# Designing a nanobody against a SnoaL-like polyketide cyclase

The target is a SnoaL-like polyketide cyclase from Chitinophaga, possibly one domain of a larger protein. The binder is a 112-residue nanobody. Both chains are numbered sequentially, without an antibody numbering scheme.

Target sequence: MNKEIVKRFNEAFLEKGDLQAFDEIISPDFINHTAMPGISKGKDGILQLYRDVIQPALPDLRIEIYDMIAEGDTVVTRKAIIGTLHAPFMGMPGNGQQVIIPTIDIVKLKDGKYMEHWAERHIQQASI

Starting nanobody: EVQLVESGGGLVQAGGSLRLSCVASGIDYPSFLMAWYRQPPGNERDWVATIIGSIISYADSVKGRFTVSRDNAKNTLYLQMNSLEPEDTATYYCWDYDLDIWGQGTLVTVSS

Predicted complex (target, then binder):
């Protein structure tokens, strides 16, 4: 149930840009607690970041889900964002290289909709 | 190594304008997320504006008066400050989010 909703967000919206899935899953009262400085914590902030920053930087973005743990209304997902980076993103230069960005996010749902979100990402600078 | 150096601060009358620059060195590519912060005398550092790719956001206290821009060829971030008020008096810092590095700051004093 809640795991299926989180799976759909990753597969339909993040990977494929399905705006109908986004609108159905994200509550109008949604709060992203780990929004970047200067980005709205609400639903519009996620959409803006996706369309204007993420999609242009990672047009072939894929999500690989490793673990999903659900307890009550909370789902924790351990995953990776994978793709070819075409623009500067999260401390990486974006020279057309393949990237793998390990991510853990936490979502609280109500009535099958995203209400609250936290995420942490592990970004490792290239070592030479 | 990466360094950020702010410049363009000074003394200006209320209603006046200043343009701050933040020059980045040691970087071969445009930074992902940069921000301007300011620290009024005797106060904590306050967020002013952020640029992420094509997204530019401003604190409510500066909207319509301050404009952020970037020149990637010069690795330079700008803050155009118009209609300055005495409350804008502060040391202004630029900040690179991903590298967590700050410039040395540039002092802006707005006299009434």
């Amino acid at each position: 149930m809640n795991k299926e909703i989180v799976k759909r967000f990753n597969e339909a919206f993040l990977e494929k840009g399905d705006l109908q899935a986004f609108d159905e899953i994200i509550s109008p009262d949604f709060i992203n607690h780990t929004a970047m400085p200067g980005i709205s914590k609400g639903k519009d902030g996620i959409l803006q970041l996706y369309r204007d920053v993420i999609q242009p930087a990672l047009p072939d973005l894929r999500i690989e889900i490793y673990d999903m743990i659900a307890e009550g209304d909370t789902v924790v997902t351990r995953k990776a964002i994978i793709g070819t980076l075409h623009a500067p993103f999260m401390g990486m230069p974006g020279n057309g290289q393949q990237v793998i960005i390990p991510t853990i996010d936490i979502v609280k749902l109500k009535d099958g909709k995203y209400m609250e979100h936290w995420a942490e990402r592990h970004i490792q600078q290239a070592s030479i | 190594e990466v360094q950020l150096v702010e410049s363009g601060g000074g003394l200006v009358q209320a209603g006046g304008s200043l343009r701050l620059s933040c020059v980045a060195s040691g970087i071969d590519y445009p930074s992902f997320l940069m921000a301007w912060y300011r620290q009024p005398p005797g106060n904590e550092r306050d967020w002013v504006a952020t640029i992420i790719g094509s997204i530019i956001s401003y604190a409510d206290s500066v909207k319509g008066r301050f404009t952020v821009s970037r020149d990637n060829a010069k690795n330079t971030l700008y803050l155009q400050m118009n209609s300055l008020e005495p409350e804008d008096t502060a040391t202004y810092y630029c900040w690179d989010y991903d590298l967590d590095i700050w410039g040395q700051g540039t002092l802006v004093t707005v006299s009434s």

The site on the target comprises a loop from Met36 to Ile39, a helical surface bearing Gln48, Leu49, Asp52 and Val53, and another loop from Pro88 to Pro93.

All structures and outcomes here are computational predictions, judged at the binding interface, rather than measurements. Each trial alters the best design so far, which is initially the starting nanobody.

## Trial 1: I55T

I55T, in CDR2, gives a poorer predicted binder. Threonine keeps isoleucine's branching but is smaller and polar. Neither the variant nor the starting design has a reliable placement on the target, so contacts cannot explain the difference.

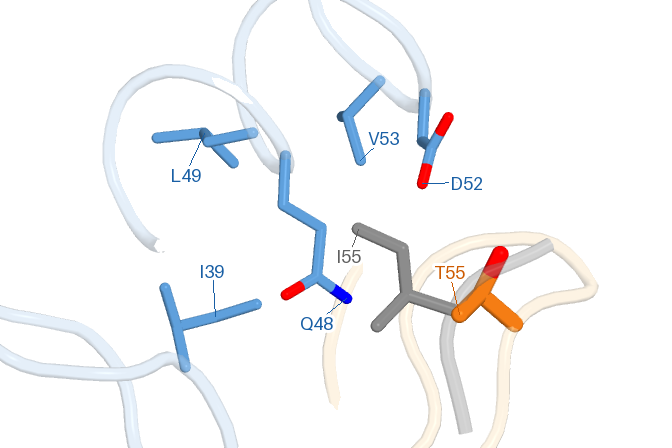
I55T near target Ile39, Gln48, Asp52 and Val53, with the old side chain gray, the new one orange and target residues blue. Only one of the repeated predictions is pictured each time, with dashes for its possible hydrogen bonds; the text follows the consensus of the predictions, so the two can differ.

## Trial 2: F32P

With F32P in CDR1, predicted affinity is lower. Proline removes an aromatic ring and restricts the backbone, but the binding geometry is too uncertain to show whether either matters.

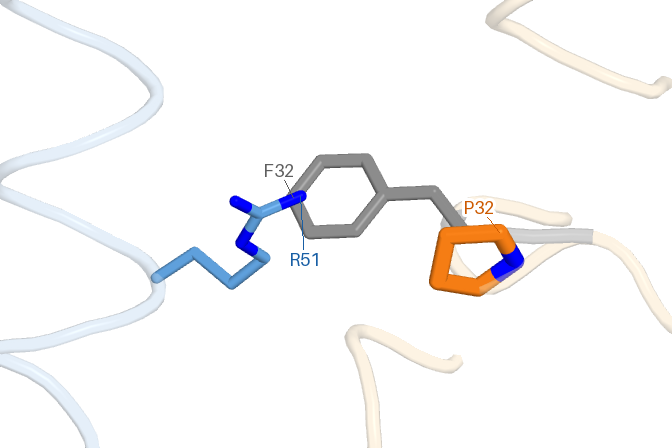
F32P near target Arg51, with the old binder laid onto the new pose.

## Trial 3: I52V/S57L

The CDR2 pair I52V/S57L is predicted to bind worse. One hydrophobic side chain shrinks, while a small hydroxyl-bearing one becomes bulky and nonpolar. No trustworthy interface emerges to interpret.

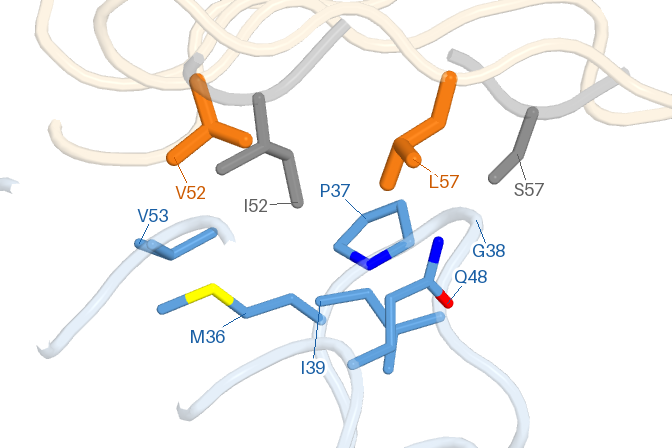
I52V/S57L beside target Met36 to Ile39, Gln48 and Val53.

## Trial 4: L33R/D98H

L33R/D98H lowers predicted affinity. It adds a positive charge to CDR1 and removes a negative one from CDR3, yet the nanobody still finds no definite position on the target.

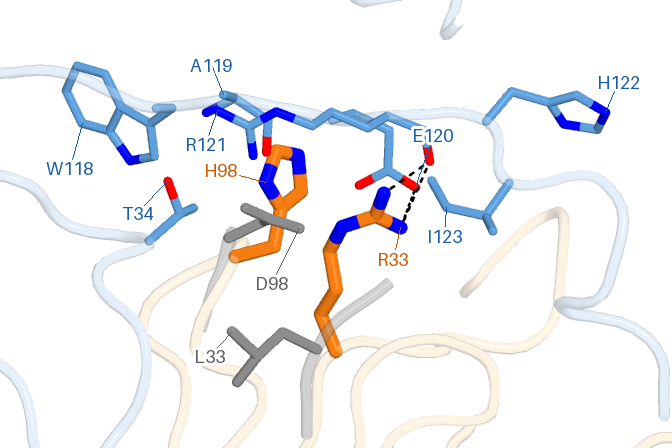
L33R/D98H near target Thr34 and Trp118 to Ile123, with the old binder laid onto the new pose.

## Trial 5: P30L/F32I

Changing CDR1 by P30L/F32I yields a poorer predicted binder. Both rings give way to branched aliphatic side chains. The loop remains hydrophobic, but its contacts cannot be assigned with confidence.

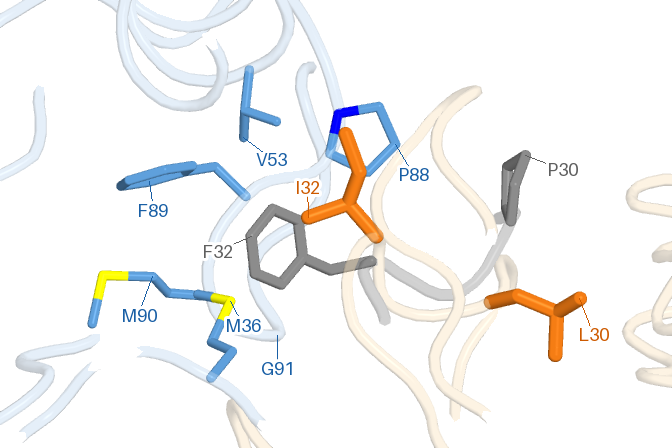
P30L/F32I with target Met36, Val53 and Pro88 to Gly91.

## Trial 6: L33I/I55L

Predicted affinity falls with L33I/I55L, in CDR1 and CDR2. These changes preserve size and hydrophobicity and only move a branch point. With the docking unresolved, the cause is unclear.

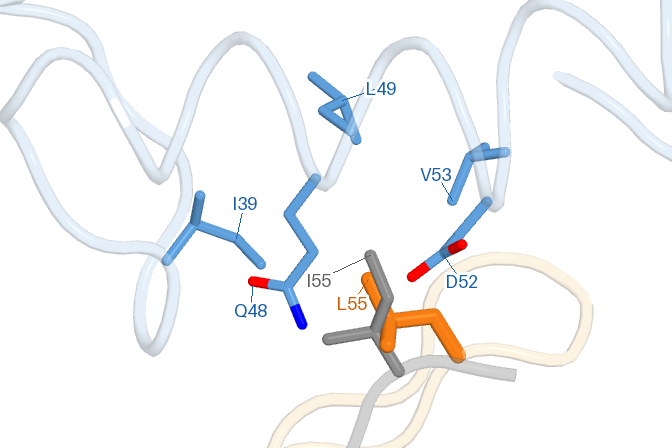
I55L beside target Ile39, Gln48, Leu49, Asp52 and Val53.

## Trial 7: Y29M/P30W

Y29M/P30W is predicted to bind worse than the starting design. CDR1 trades a tyrosine for flexible methionine and a proline for bulky tryptophan, without settling on the target.

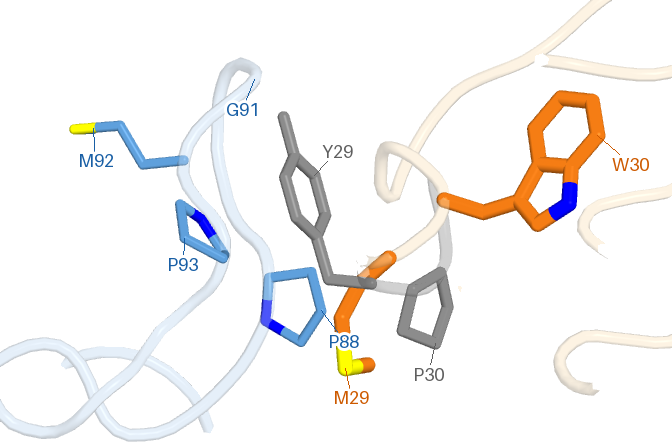
Y29M/P30W near target Pro88, Gly91, Met92 and Pro93.

## Trial 8: F32L/Y97W

For F32L/Y97W, predicted affinity is lower. CDR1 loses an aromatic ring and CDR3 gains a larger one. The placement is again doubtful, and the starting design remains the best design so far.

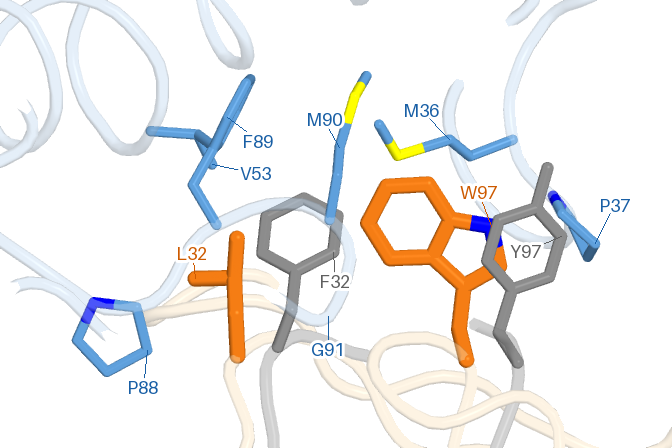
F32L/Y97W with target Met36, Pro37, Val53 and Pro88 to Gly91.

## Trial 9: F32W/D98V

F32W/D98V is a far better predicted binder, and the nanobody now takes up a defined position. In CDR1, Trp32 lies against target Met36, Val53, Pro88, Phe89 and Met90 and hydrogen-bonds to the Pro88 backbone. In CDR3, Val98 rests on target Met90 and Gly91.

Tryptophan's broad ring plausibly bridges these hydrophobic parts of the site, while valine should suit a methionine surface better than charged aspartate does. Their separate contributions are unknown, and both are carried forward.

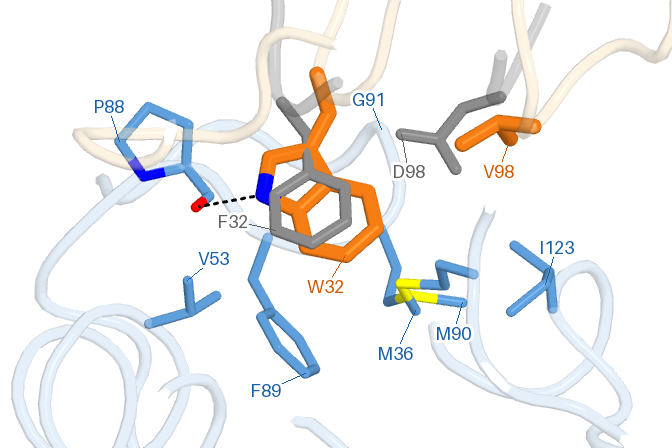
F32W/D98V with target Met36, Val53, Pro88 to Gly91 and Ile123.

## Trial 10: Y29W/I55P

Y29W/I55P is predicted to bind far worse, and the defined placement is lost. Tyr29 in CDR1 had no consistent target contact, whereas Ile55 in CDR2 lay against target Ile39, Gln48, Asp52 and Val53. Proline could remove that packing and distort the loop, although the change at 29 may also contribute.

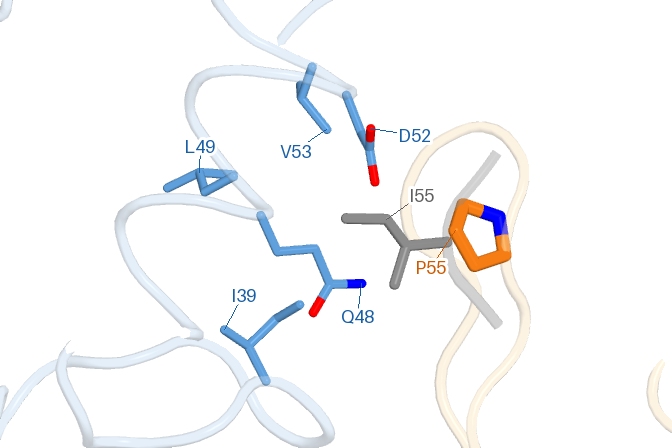
I55P beside target Ile39, Gln48, Leu49, Asp52 and Val53.

## Trial 11: D28E

D28E, in CDR1, lowers predicted affinity. The side chain lengthens by one methylene and keeps its charge, and neither version consistently touches the target. Elsewhere, binder Val98 loses contact with target Gly91, which suggests an indirect shift in the loops.

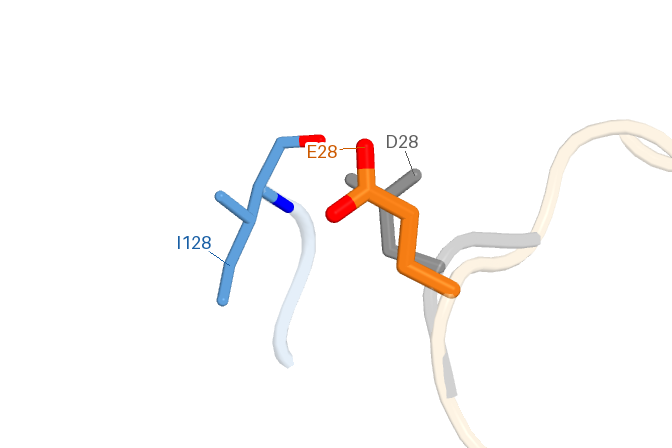
D28E with target Ile128.

## Trial 12: Y29R

The single change Y29R makes a far poorer predicted binder, with no dependable docking. Since Tyr29 has no persistent target contact in the best design so far, lost packing against the target does not explain this. The tyrosine may support the shape of CDR1, or a positive charge may be unwelcome here.

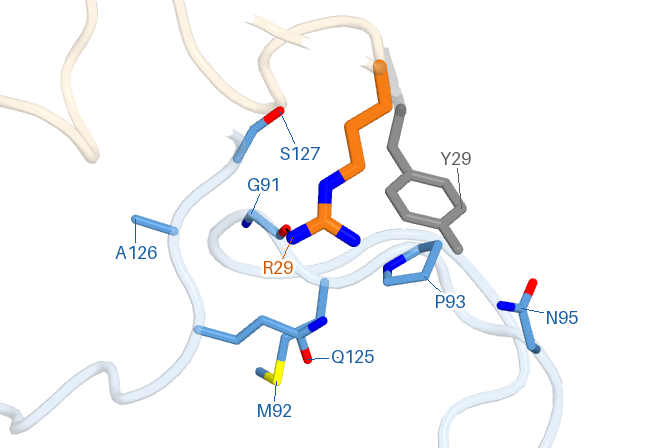
Y29R near target Gly91 to Pro93, Asn95 and Gln125 to Ser127.

## Trial 13: G53A/Y58S

With G53A/Y58S in CDR2, predicted affinity is higher. Binder Gly53 had no regular target contact, and the new alanine just grazes target Asp52 and Val53. Position 58 makes no lasting contact as either tyrosine or serine. In CDR3, Tyr97 gains packing against target Pro37.

Alanine may steady the loop, or the pair may subtly reseat the nanobody, but neither change is tested alone. Both join the best design so far.

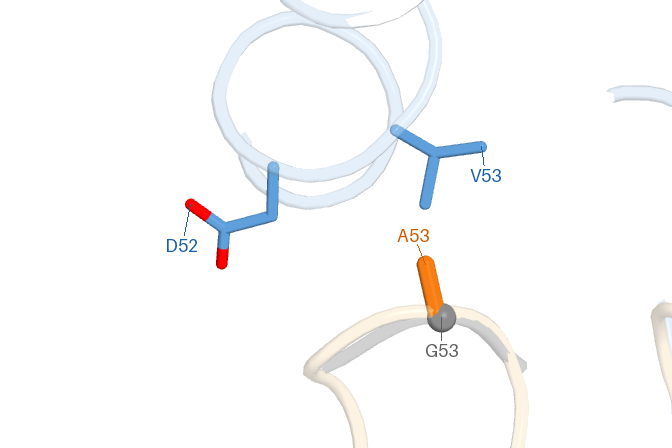
G53A beside target Asp52 and Val53.

## Trial 14: T50K/I55S

T50K/I55S, also in CDR2, is predicted to bind far worse. Thr50 had rested against target Pro37 and hydrogen-bonded to its backbone, while Ile55 covered target Ile39, Gln48, Asp52 and Val53. The variant has no reliable placement. Long, charged lysine probably fits poorly in threonine's space, and serine offers little of isoleucine's nonpolar surface; either could be responsible.

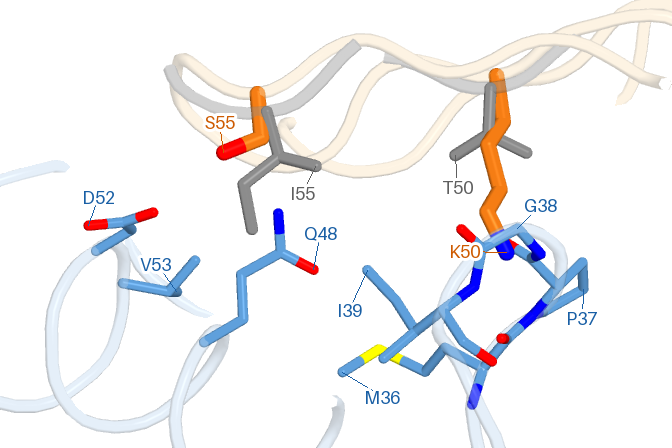
I55S/T50K with target Met36 to Ile39, Gln48, Asp52 and Val53, the variant laid onto the earlier design's pose.

## Trial 15: W32F/V98L

Predicted affinity is far lower for W32F/V98L. In CDR1, Phe32 meets target Met36, Val53, Phe89 and Met90, just as Trp32 does in the best design so far. In CDR3, Leu98 keeps valine's contact with target Met90 but loses Gly91, and binder Ala53 settles more closely against target Val53.

These modest differences do not fully explain so large a drop. A smaller ring may touch the same neighbors while filling the space between them less well.

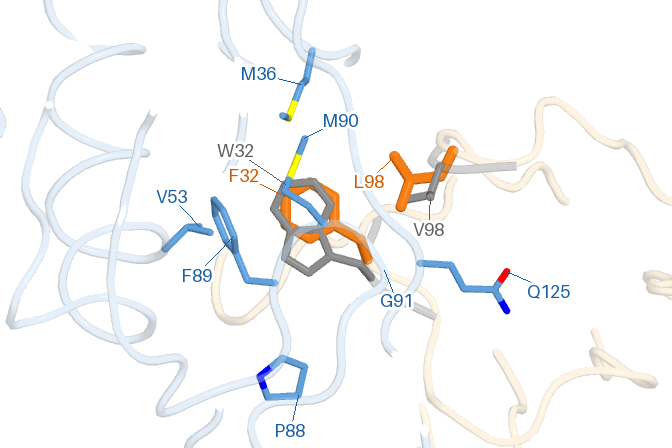
W32F/V98L with target Met36, Val53, Pro88 to Gly91 and Gln125.

## Trial 16: T50L/I52L

The CDR2 pair T50L/I52L is a far poorer predicted binder and no longer docks convincingly. Leucine at 50 lacks the hydroxyl that could preserve threonine's hydrogen bond to target Pro37. At 52, it reshapes a side chain that lay against target Met36 and Val53. Hydrophobicity alone seems insufficient here.

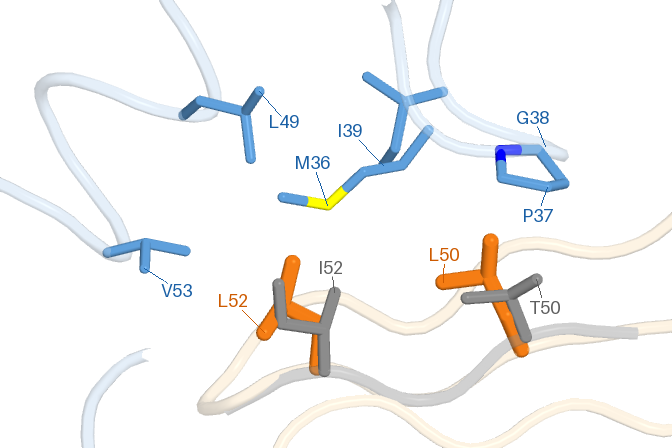
I52L/T50L beside target Met36 to Ile39, Leu49 and Val53.

## Trial 17: W32F/I52F

W32F/I52F is predicted to bind far worse. In CDR2, Phe52 keeps isoleucine's contacts with target Met36 and Val53 and also reaches Ile39 and Leu49. In CDR1, Phe32 retains target Met36, Phe89 and Met90 but loses Val53, while binder Tyr97 parts from target Pro37.

The larger side chain at 52 may displace its neighbors. However, W32F also features in the large drop of trial 15, so the loss of tryptophan could be the common cause.

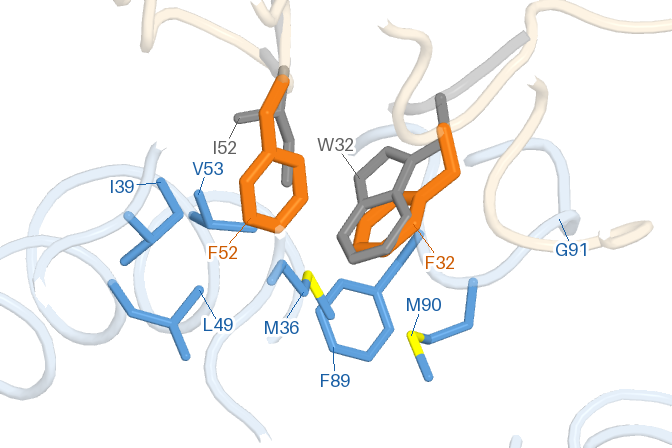
W32F/I52F with target Met36, Ile39, Leu49, Val53 and Phe89 to Gly91.

## Trial 18: P30V

P30V, in CDR1, gives a better predicted binder and is carried forward. Pro30 made no sustained target contact, but Val30 lies along target Gly91, Met92 and Pro93. Its neighbor Tyr29 gives up a contact with Gly91 present in the preceding best design.

A compact hydrophobic side chain appears to suit this nonpolar loop, and removing proline may help it approach. Leucine and tryptophan were tried here only alongside other changes and without a defined interface, so they are not directly comparable.

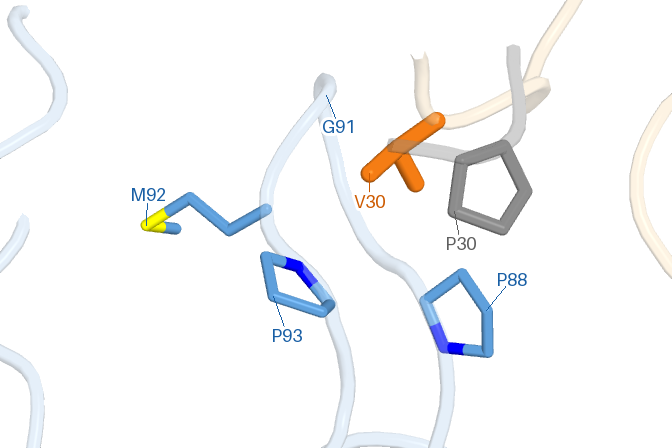
P30V beside target Pro88, Gly91, Met92 and Pro93.

## Trial 19: A53S/V98Y

With A53S/V98Y, predicted affinity is far lower. In CDR2, Ser53 replaces alanine's light touch with packing against target Val53 and a hydrogen bond to the target Asp52 backbone. In CDR3, Tyr98 keeps target Met90 and Gly91 and extends to Ile123 and Ala126.

The added contacts do not explain the outcome. Burying a hydroxyl or accommodating a bulky ring may cost more than those contacts return.

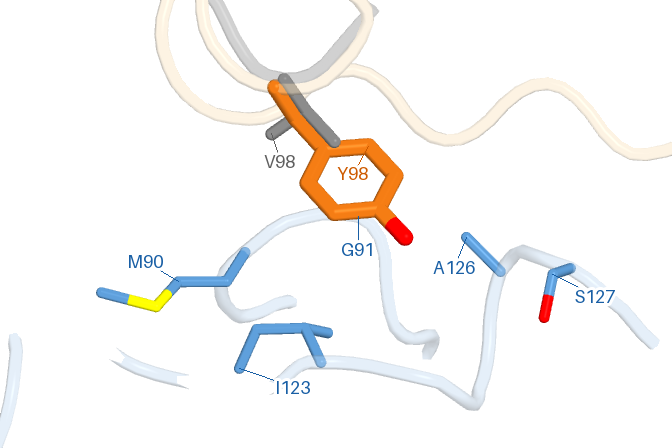
V98Y with target Met90, Gly91, Ile123, Ala126 and Ser127.

## The final design

The best design overall comes from trial 18 and carries P30V/F32W/G53A/Y58S/D98V. It is a far better predicted binder than the starting nanobody, with a confidently modelled interface.

Final nanobody: EVQLVESGGGLVQAGGSLRLSCVASGIDYVSWLMAWYRQPPGNERDWVATIIASIISSADSVKGRFTVSRDNAKNTLYLQMNSLEPEDTATYYCWDYVLDIWGQGTLVTVSS

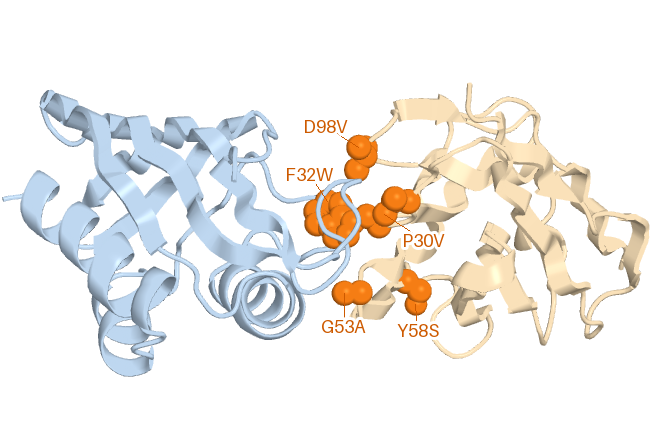
The final complex, with the target pale blue, the binder pale orange and side chains that differ from the start as orange spheres.

## What this target wants from a binder

The predictions favor closely fitted hydrophobic side chains across the target's two loops and the adjoining helical surface. Binder Trp32 supplies a large ring spanning target Met36, Val53, Phe89 and Met90. Compact valines at binder positions 30 and 98 cover the target from Met90 to Pro93, and isoleucines at 52 and 55 link the target's Met36 loop to its helix.

Target Pro37 and Gly38 offer backbone hydrogen bonds, met by the small hydroxyl side chains of binder Thr50 and Ser57. Binder Leu33, Trp95, Tyr97 and framework Trp47 complete the packing around target Met36 to Gly38.

The predictions disfavor Y29R and D28E, even though these positions contribute little direct contact. They also argue against shrinking Trp32, enlarging Val98, and replacing Thr50, Ile52 or Ile55, though that evidence comes mostly from paired changes. Extra bulk is best avoided where a compact residue already fits, since touching more of this target does not by itself raise predicted affinity.